# Edits to a minibinder against yeast cell division control protein 53

The target is cell division control protein 53 from Saccharomyces cerevisiae.

Target sequence: GSNKRLTEDERIEKELNTERQIFLEACIVRIMKAKRNLPHTTLVNECIAQSHQRFNAKVSMVKRAIDSLIQKGYLQRGDDGESYAYLA

Starting binder: SWLESLSVRELRRELRQAARDLRRAYRALSRAVSDREAKELIAEAIAKLSNESIQKARVQAARTVDTDEENRLFDQLEDDAASFFRVRRVLRAA

Folding the sequences together gives this model.
């Protein structure tokens, strides 16, 4: 019924978002490993560009992946609050 | 996609093939990288193929790949993971 269809659509969307986050986290790590320090806007734009062939990444998705990597200790926010540093 | 036209039995066969391909890609990357933690997490990903194990292995491998060959193997891993996730997602929806 309608409840099953809505629940199934929500579950499919959640799984897809999880897969995209896995991709974006790895993408961000590879970019930051190469660049070491980047402004927020530059990192986000590069990540969207590299993911474009697979899916249209939203800024909110990329920001969530960045925040996750900071929480995990792979990135650090810059002192200016508008950049990130790679933590090897 | 053509996967959505398949029966559950056919989707399970496709999933087994996608899993074999993904594990092969992980083994190739593990042989190429030197980082011990990456090798350990890749072994866990091969054993479980869970979102958590795949995510941990991918992030740690992404930190260690450097040479053109390592990066090529990482790119192949991402393609095989995308295929695995797609088949798994279609099967779970079936």
């Amino acid at each position: 019924g309608s409840n099953k269809r809505l629940t199934e659509d929500e579950r499919i969307e959640k799984e897809l978002n999880t897969e995209r986050q896995i991709f974006l986290e790895a993408c961000i790590v590879r970019i930051m490993k190469a660049k070491r320090n980047l402004p927020h806007t530059t990192l986000v734009n590069e990540c969207i560009a590299q993911s474009h062939q697979r899916f249209n990444a939203k800024v909110s998705m990329v920001k969530r992946a960045i925040d996750s990597l900071i929480q995990k200790g792979y990135l650090q926010r810059g002192d200016d609050g508008e950049s990130y540093a790679y933590l090897a | 996609s053509w996967l959505e036209s398949l029966s559950v039995r056919e989707l399970r066969r496709e999933l087994r093939q996608a899993a074999r391909d993904l594990r092969r890609a992980y083994r190739a990357l593990s042989r190429a990288v030197s980082d011990r933690e990456a090798k350990e997490l890749i072994a866990e990903a091969i054993a479980k193929l869970s979102n958590e194990s795949i995510q941990k292995a991918r992030v740690q491998a992404a930190r260690t790949v450097d040479t053109d060959e390592e990066n090529r193997l990482f790119d192949q891993l991402e393609d095989d993971a995308a295929s695995f996730f797609r088949v798994r997602r279609v099967l779970r929806a079936a």

All structures and effects on binding described here are computed, and none has been tested by experiment.

Mutant 1. The starting binder, the first reference, receives D to S at position 79 and R to E at position 89, both in helix 4. The result is a large predicted loss. Binder D79 and R89 form salt bridges with target R54 and E19, respectively. Serine hardly reaches R54, and glutamate brings negative charge close to target E15. New bridges from binder R58 and R88 apparently cannot compensate.

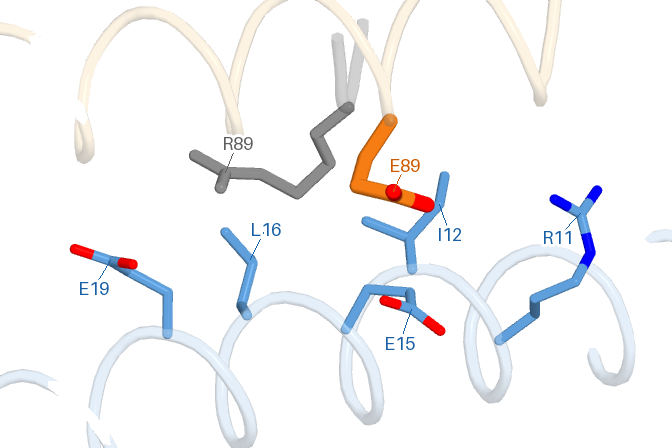
R to E at position 89 near target I12, E15 and E19, with the old side chain gray, the new one orange and target residues blue. Throughout, dashed lines are the polar contacts of just the one model drawn; the discussion ignores those that don't recur across predictions.

Mutant 2. Helix 3 receives Q to N at position 55 and V to I at position 59. The pair is predicted to improve binding and becomes the reference. The shorter amide still touches target I22 and hydrogen-bonds to E25, while the larger isoleucine still meets target Y74. Binder N51 gains contact with target I22 and binder R63 a hydrogen bond to target Y86, although binder E78 loses its bridge to target R30. Helix 3 may sit more snugly, but neither edit can be credited alone.

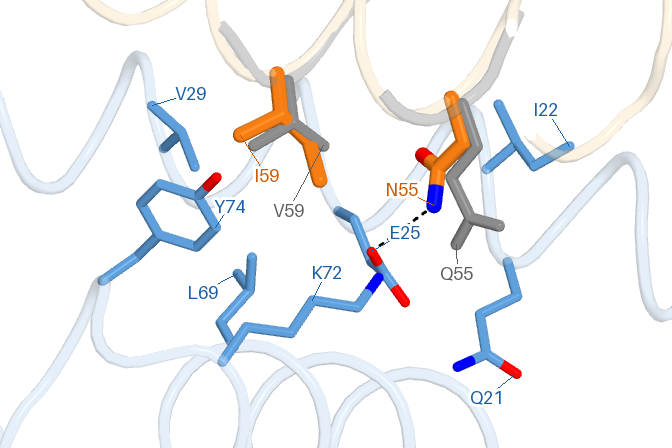
Q to N at position 55 and V to I at position 59, with target I22, E25 and Y74.

Mutant 3. The edits are N to Q at position 55, R to Y at position 63, R to K at position 88 and R to F at position 89. They are strongly disfavored by the calculation, which cannot place the binder reliably. In the reference, binder R63 in helix 3 hydrogen-bonds to target Y86 and the L87 backbone, and binder R89 pairs with target E19. Aromatic replacements may serve these polar partners poorly.

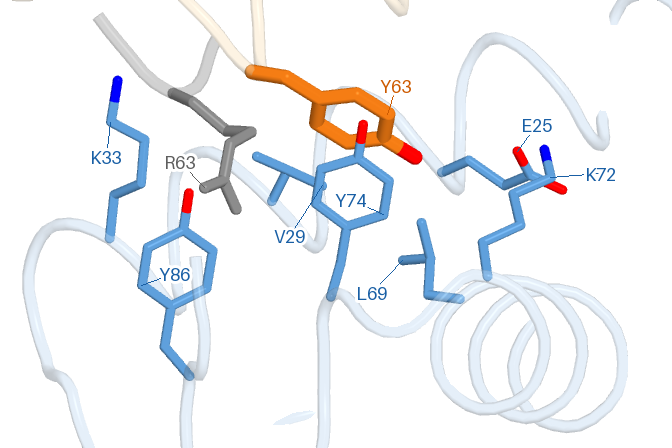
R to Y at position 63, with target V29, Y74 and Y86.

Mutant 4. V to E at loop position 65 accompanies three edits in helix 4: F to N at position 85, R to N at position 92 and A to K at position 93. The set is predicted to impair binding severely and leaves the binding mode uncertain. It removes the aromatic ring lying against target E19 and the charge paired with target E15, either of which could matter.

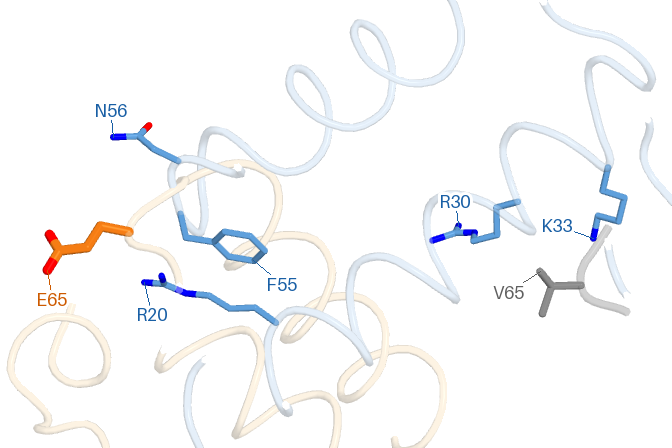
V to E at position 65 near target R30 and K33, with the mutant laid onto the reference pose.

Mutant 5. Helix 4 receives F to R at position 85, R to K at positions 88 and 89, and A to K at position 93. Together they are predicted to diminish binding sharply. Binder R85 only grazes target E15 and E19, and K89 gives up the arginine's bridge to E19 and its contact with target L16. Positive charge alone seems insufficient against this acidic helix, where shape and reach probably count too.

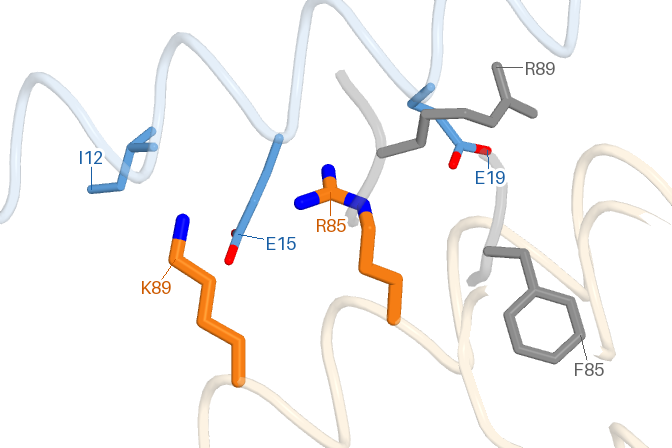
F to R at position 85 and R to K at position 89 near target I12, E15 and E19, with the old binder laid onto the new pose.

Mutant 6. The edits, all in helix 4, are D to Q at position 75, E to Q at position 78, D to E at position 79 and F to L at position 85. They are predicted to be highly deleterious, and no dependable complex emerges. The reference uses binder D75 and D79 to pair with target R30 and R54, and E78 to touch target F23. Less negative charge here and the missing ring at position 85 are both plausible causes.

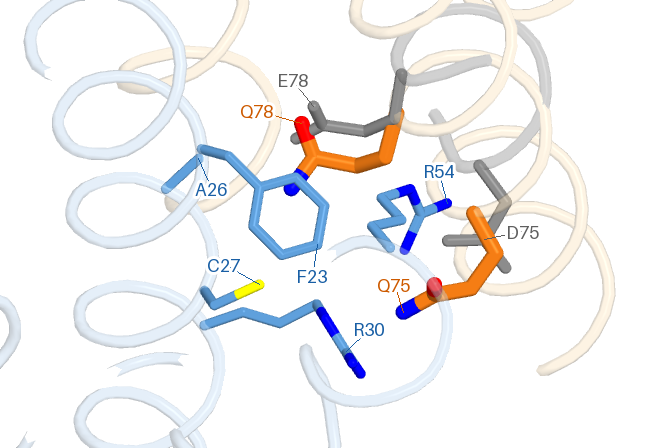
D to Q at position 75 and E to Q at position 78, with target F23, R30 and R54.

Mutant 7. This combines E to A at position 4, K to E at position 48, R to L at position 58 and A to I at position 81. It is predicted to boost binding, and all four edits pass into the new reference. Positions 4 and 48 have no persistent target contact before or after. In helix 3, L58 meets target A26 where arginine touched I22. In helix 4, I81 reaches target F23, which alanine did not. Binder F85 adds contacts with target I22 and F23, and N55 a hydrogen bond to target K72. Fuller burial of this nonpolar patch is a likely explanation.

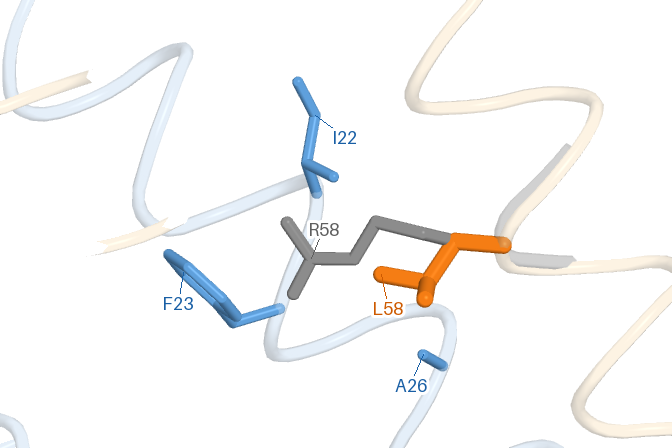
R to L at position 58, with target I22, F23 and A26.

Mutant 8. K to A at position 56 and V to P at position 65 produce a large predicted loss. Position 56, in helix 3, has no lasting target contact in either form. The backbone of binder V65 hydrogen-bonds to target K33, whereas proline only brushes it. Proline's restricted geometry may distort the loop, and the hydrogen bonds from binder N55 to target K72 and from R63 to target L87 also vanish.

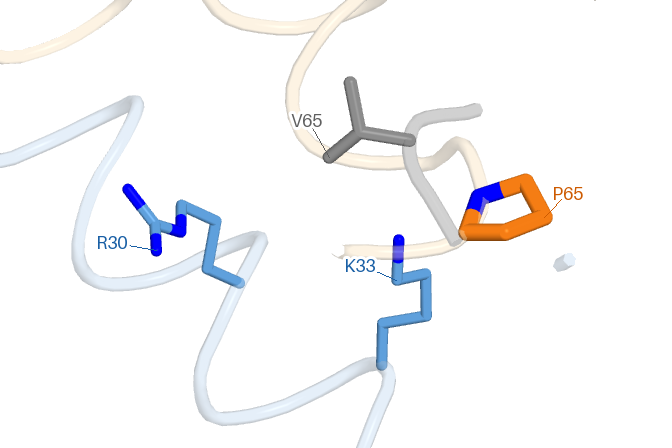
V to P at position 65, with target R30 and K33.

Mutant 9. Helix 4 receives D to S at position 75 and A to R at position 93. The pair is predicted to be neutral, so the reference stands. Serine forfeits the bridge to target R30, while arginine keeps the alanine's contact with target I12. That bridge appears dispensable, unless the two edits offset each other.

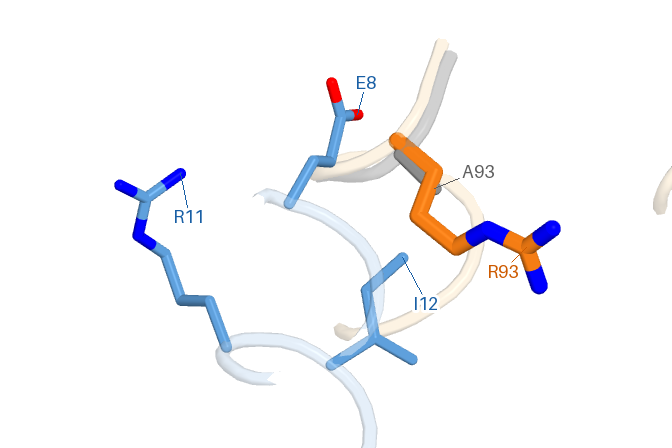
A to R at position 93, with target E8, R11 and I12.

Mutant 10. R to L at position 63 with R to E at position 89 is disfavored by the calculation. Leucine retains contact with target V29 and Y74 and the backbone bond to K33, but cannot make the side-chain hydrogen bonds to Y86 and L87. Binder E89 replaces a salt bridge with probable repulsion from target E15 and E19, echoing mutant 1.

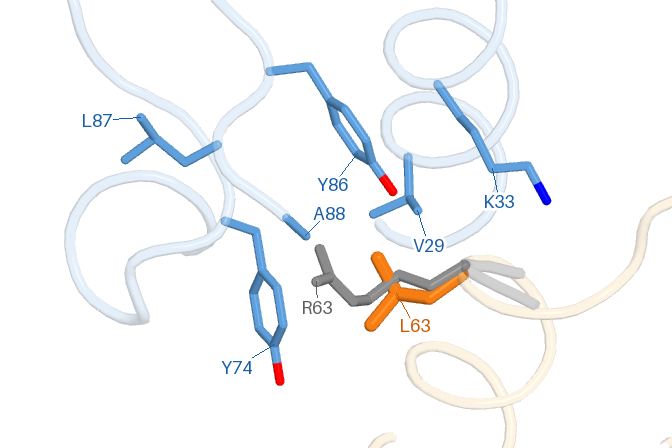
R to L at position 63, with target V29, Y74, Y86 and L87.

Mutant 11. The edits are V to Y at position 65, F to Q at position 74, R to H at position 89 and A to N at position 93. They are predicted to impair binding greatly. Binder H89 and N93 form hydrogen bonds to target E15 and R11, and Q74 in helix 4 still touches target R30. These apparently do not repay the lost bonds from position 65 to target K33 and from binder N71 to R30, or the lost bridge from position 89 to target E19.

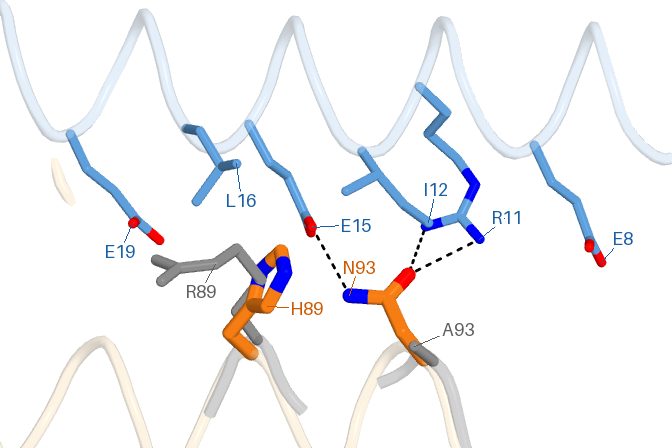
R to H at position 89 and A to N at position 93, with target R11, I12, E15 and E19.

Mutant 12. This carries L to K at position 58, A to L at position 62, E to D at position 78 and D to N at position 79. A large predicted loss follows, with no trustworthy placement of the binder. Binder A62 in helix 3 normally nestles against target A26, V29 and R30, where leucine may not fit. The set also puts a charge at the position facing A26 and neutralizes the partner of target R54.

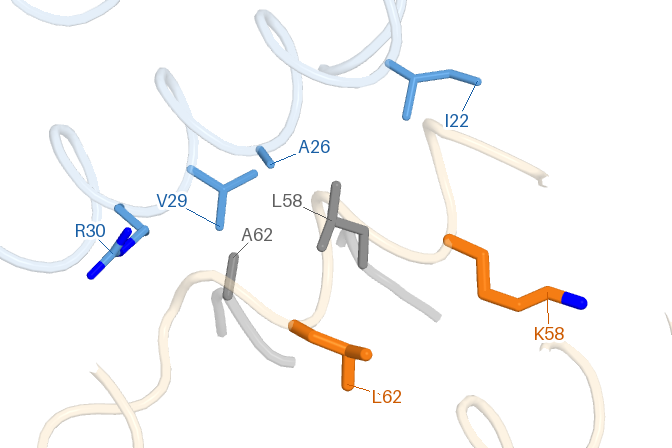
L to K at position 58 and A to L at position 62 near target A26, V29 and R30, with the mutant laid onto the reference pose.

Mutant 13. The edits are R to K at position 63, E to L at position 78, D to E at position 79 and R to K at position 88. The combination is predicted to diminish binding. Binder L78 still meets target F23, and E79 preserves the bridge to target R54. The lysines are likelier causes: K63 retains only contact with target Y74, and K88 abandons the bridge that R88 makes to target E19 in this reference.

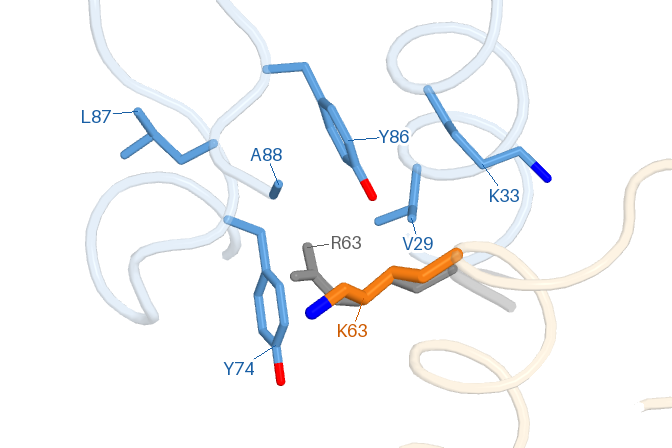
R to K at position 63, with target V29, K33, Y74 and Y86.

Mutant 14. A to Y at position 62 with F to W at position 85 is strongly disfavored by the calculation. Tryptophan keeps the phenylalanine's partners, target E19, I22 and F23. Tyrosine gains a hydrogen bond to target R30 but loses V29, and binder F74 parts from R30. Crowding at position 62 is a reasonable inference, though tryptophan may contribute.

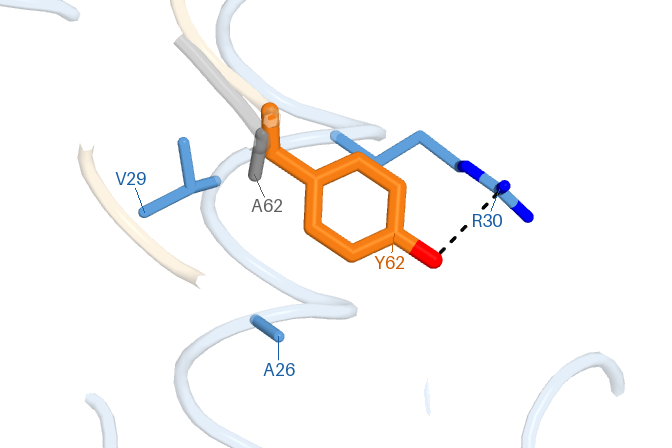
A to Y at position 62, with target A26, V29 and R30.

Mutant 15. The edits are A to E at position 62, D to T at position 75, E to R at position 78 and R to W at position 88. They are predicted to be severely deleterious, and the modeled placement is unreliable. Glutamate brings bulk and charge to the alanine's close contact with target A26 and V29. Binder R78 may also repel target R30, and tryptophan cannot form a salt bridge with target E19.

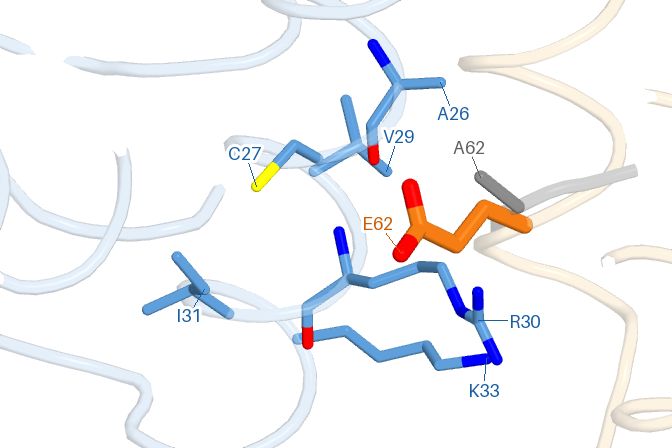
A to E at position 62 near target A26, V29 and R30, with the mutant laid onto the reference pose.

Mutant 16. R to N at position 63 with I to T at position 81 leaves predicted binding about the same, and neither edit is kept. Asparagine gives up target V29, Y74 and L87 but preserves the backbone bond to K33 and the hydrogen bond to Y86. Binder Q60 adds a bond to target Y74, and T81 still touches target F23. Those bonds may matter more than a positive charge at position 63.

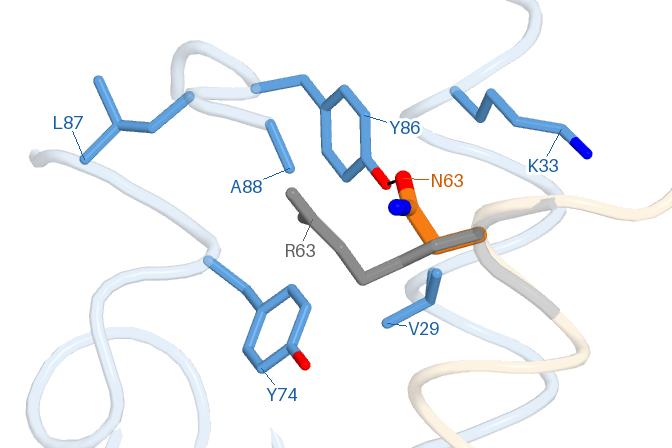
R to N at position 63, with target K33, Y74 and Y86.

Mutant 17. The edits are I to L at position 59, D to K at position 79, F to K at position 85 and R to H at position 89. The outcome is a large predicted loss. Binder L59 shifts from target Y74 toward A26, and N55 loses its bonds to target E25 and K72. In helix 4, the bridges from positions 79 and 89 to target R54 and E19 disappear, and K85 leaves target I22 and F23. Both helices seem to be weakened in their hold.

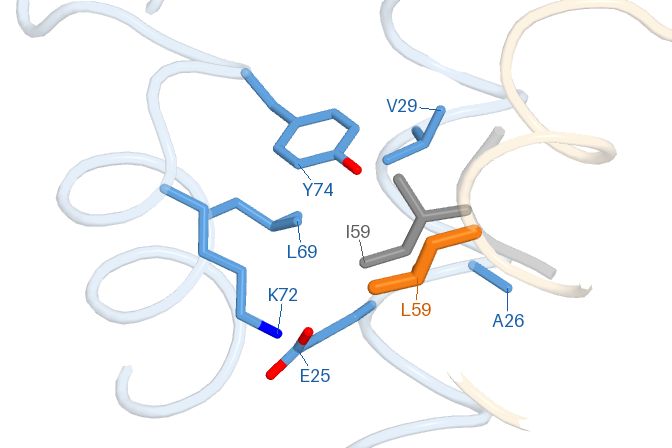
I to L at position 59, with target E25, A26 and Y74.

Mutant 18. This combines I to L at position 59, R to L at position 63, F to Y at position 74 and E to M at position 78. It is predicted to impair binding greatly. Binder Y74 and M78 maintain the contacts with target R30 and F23, but L63 lacks the hydrogen bonds to target Y86 and L87. As in mutant 17, L59 leaves target Y74, N55 loses its hydrogen bonds and N51 parts from target I22. The repetition suggests that isoleucine's branching helps seat helix 3.

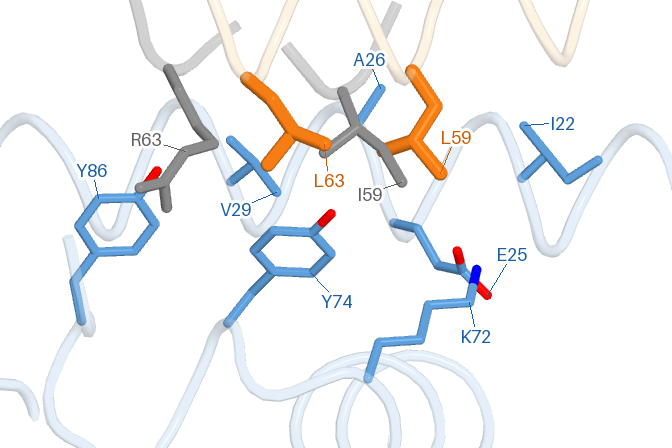
I to L at position 59 and R to L at position 63, with target E25, A26, Y74 and Y86.

The best design is mutant 7, which includes the edits of mutant 2 and represents a large predicted gain over the starting binder.

Final binder: SWLASLSVRELRRELRQAARDLRRAYRALSRAVSDREAKELIAEAIAELSNESINKALIQAARTVDTDEENRLFDQLEDDIASFFRVRRVLRAA

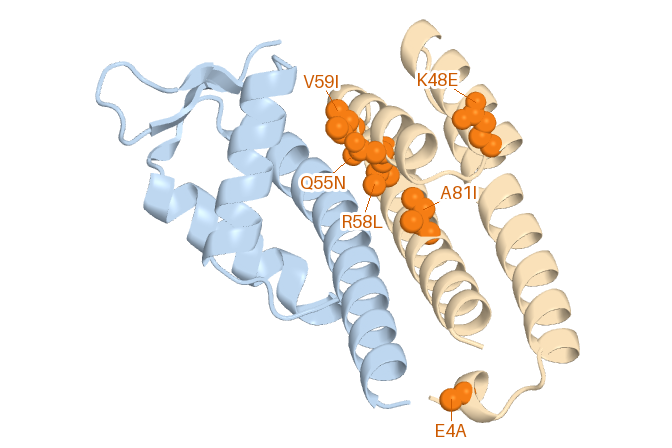
The final complex, with the target pale blue, the binder pale orange and side chains that differ from the start as orange spheres.

Because every mutant combines edits, preferences at single positions remain inferences. The predictions favor a binder that covers target I22, F23, A26 and Y74 with nonpolar side chains: leucine at position 58, isoleucine at position 59, isoleucine or perhaps threonine at position 81, and phenylalanine at position 85. Position 62 is best left as alanine, close against target A26, V29 and R30.

Around this core, the favored design has N55 bonding to target E25 and K72, arginine or asparagine at position 63 bonding to target Y86, and a V65 backbone that reaches target K33. Binder R88, R89 and R92 complement target E15 and E19, and an acid at position 79 pairs with target R54. Positions 75 and 93 appear more permissive.

The calculations argue against bulk at position 62, leucine at position 59, proline at position 65 and negative charge at position 89. They also give no support to lysine as a substitute for arginine at positions 63, 88 and 89.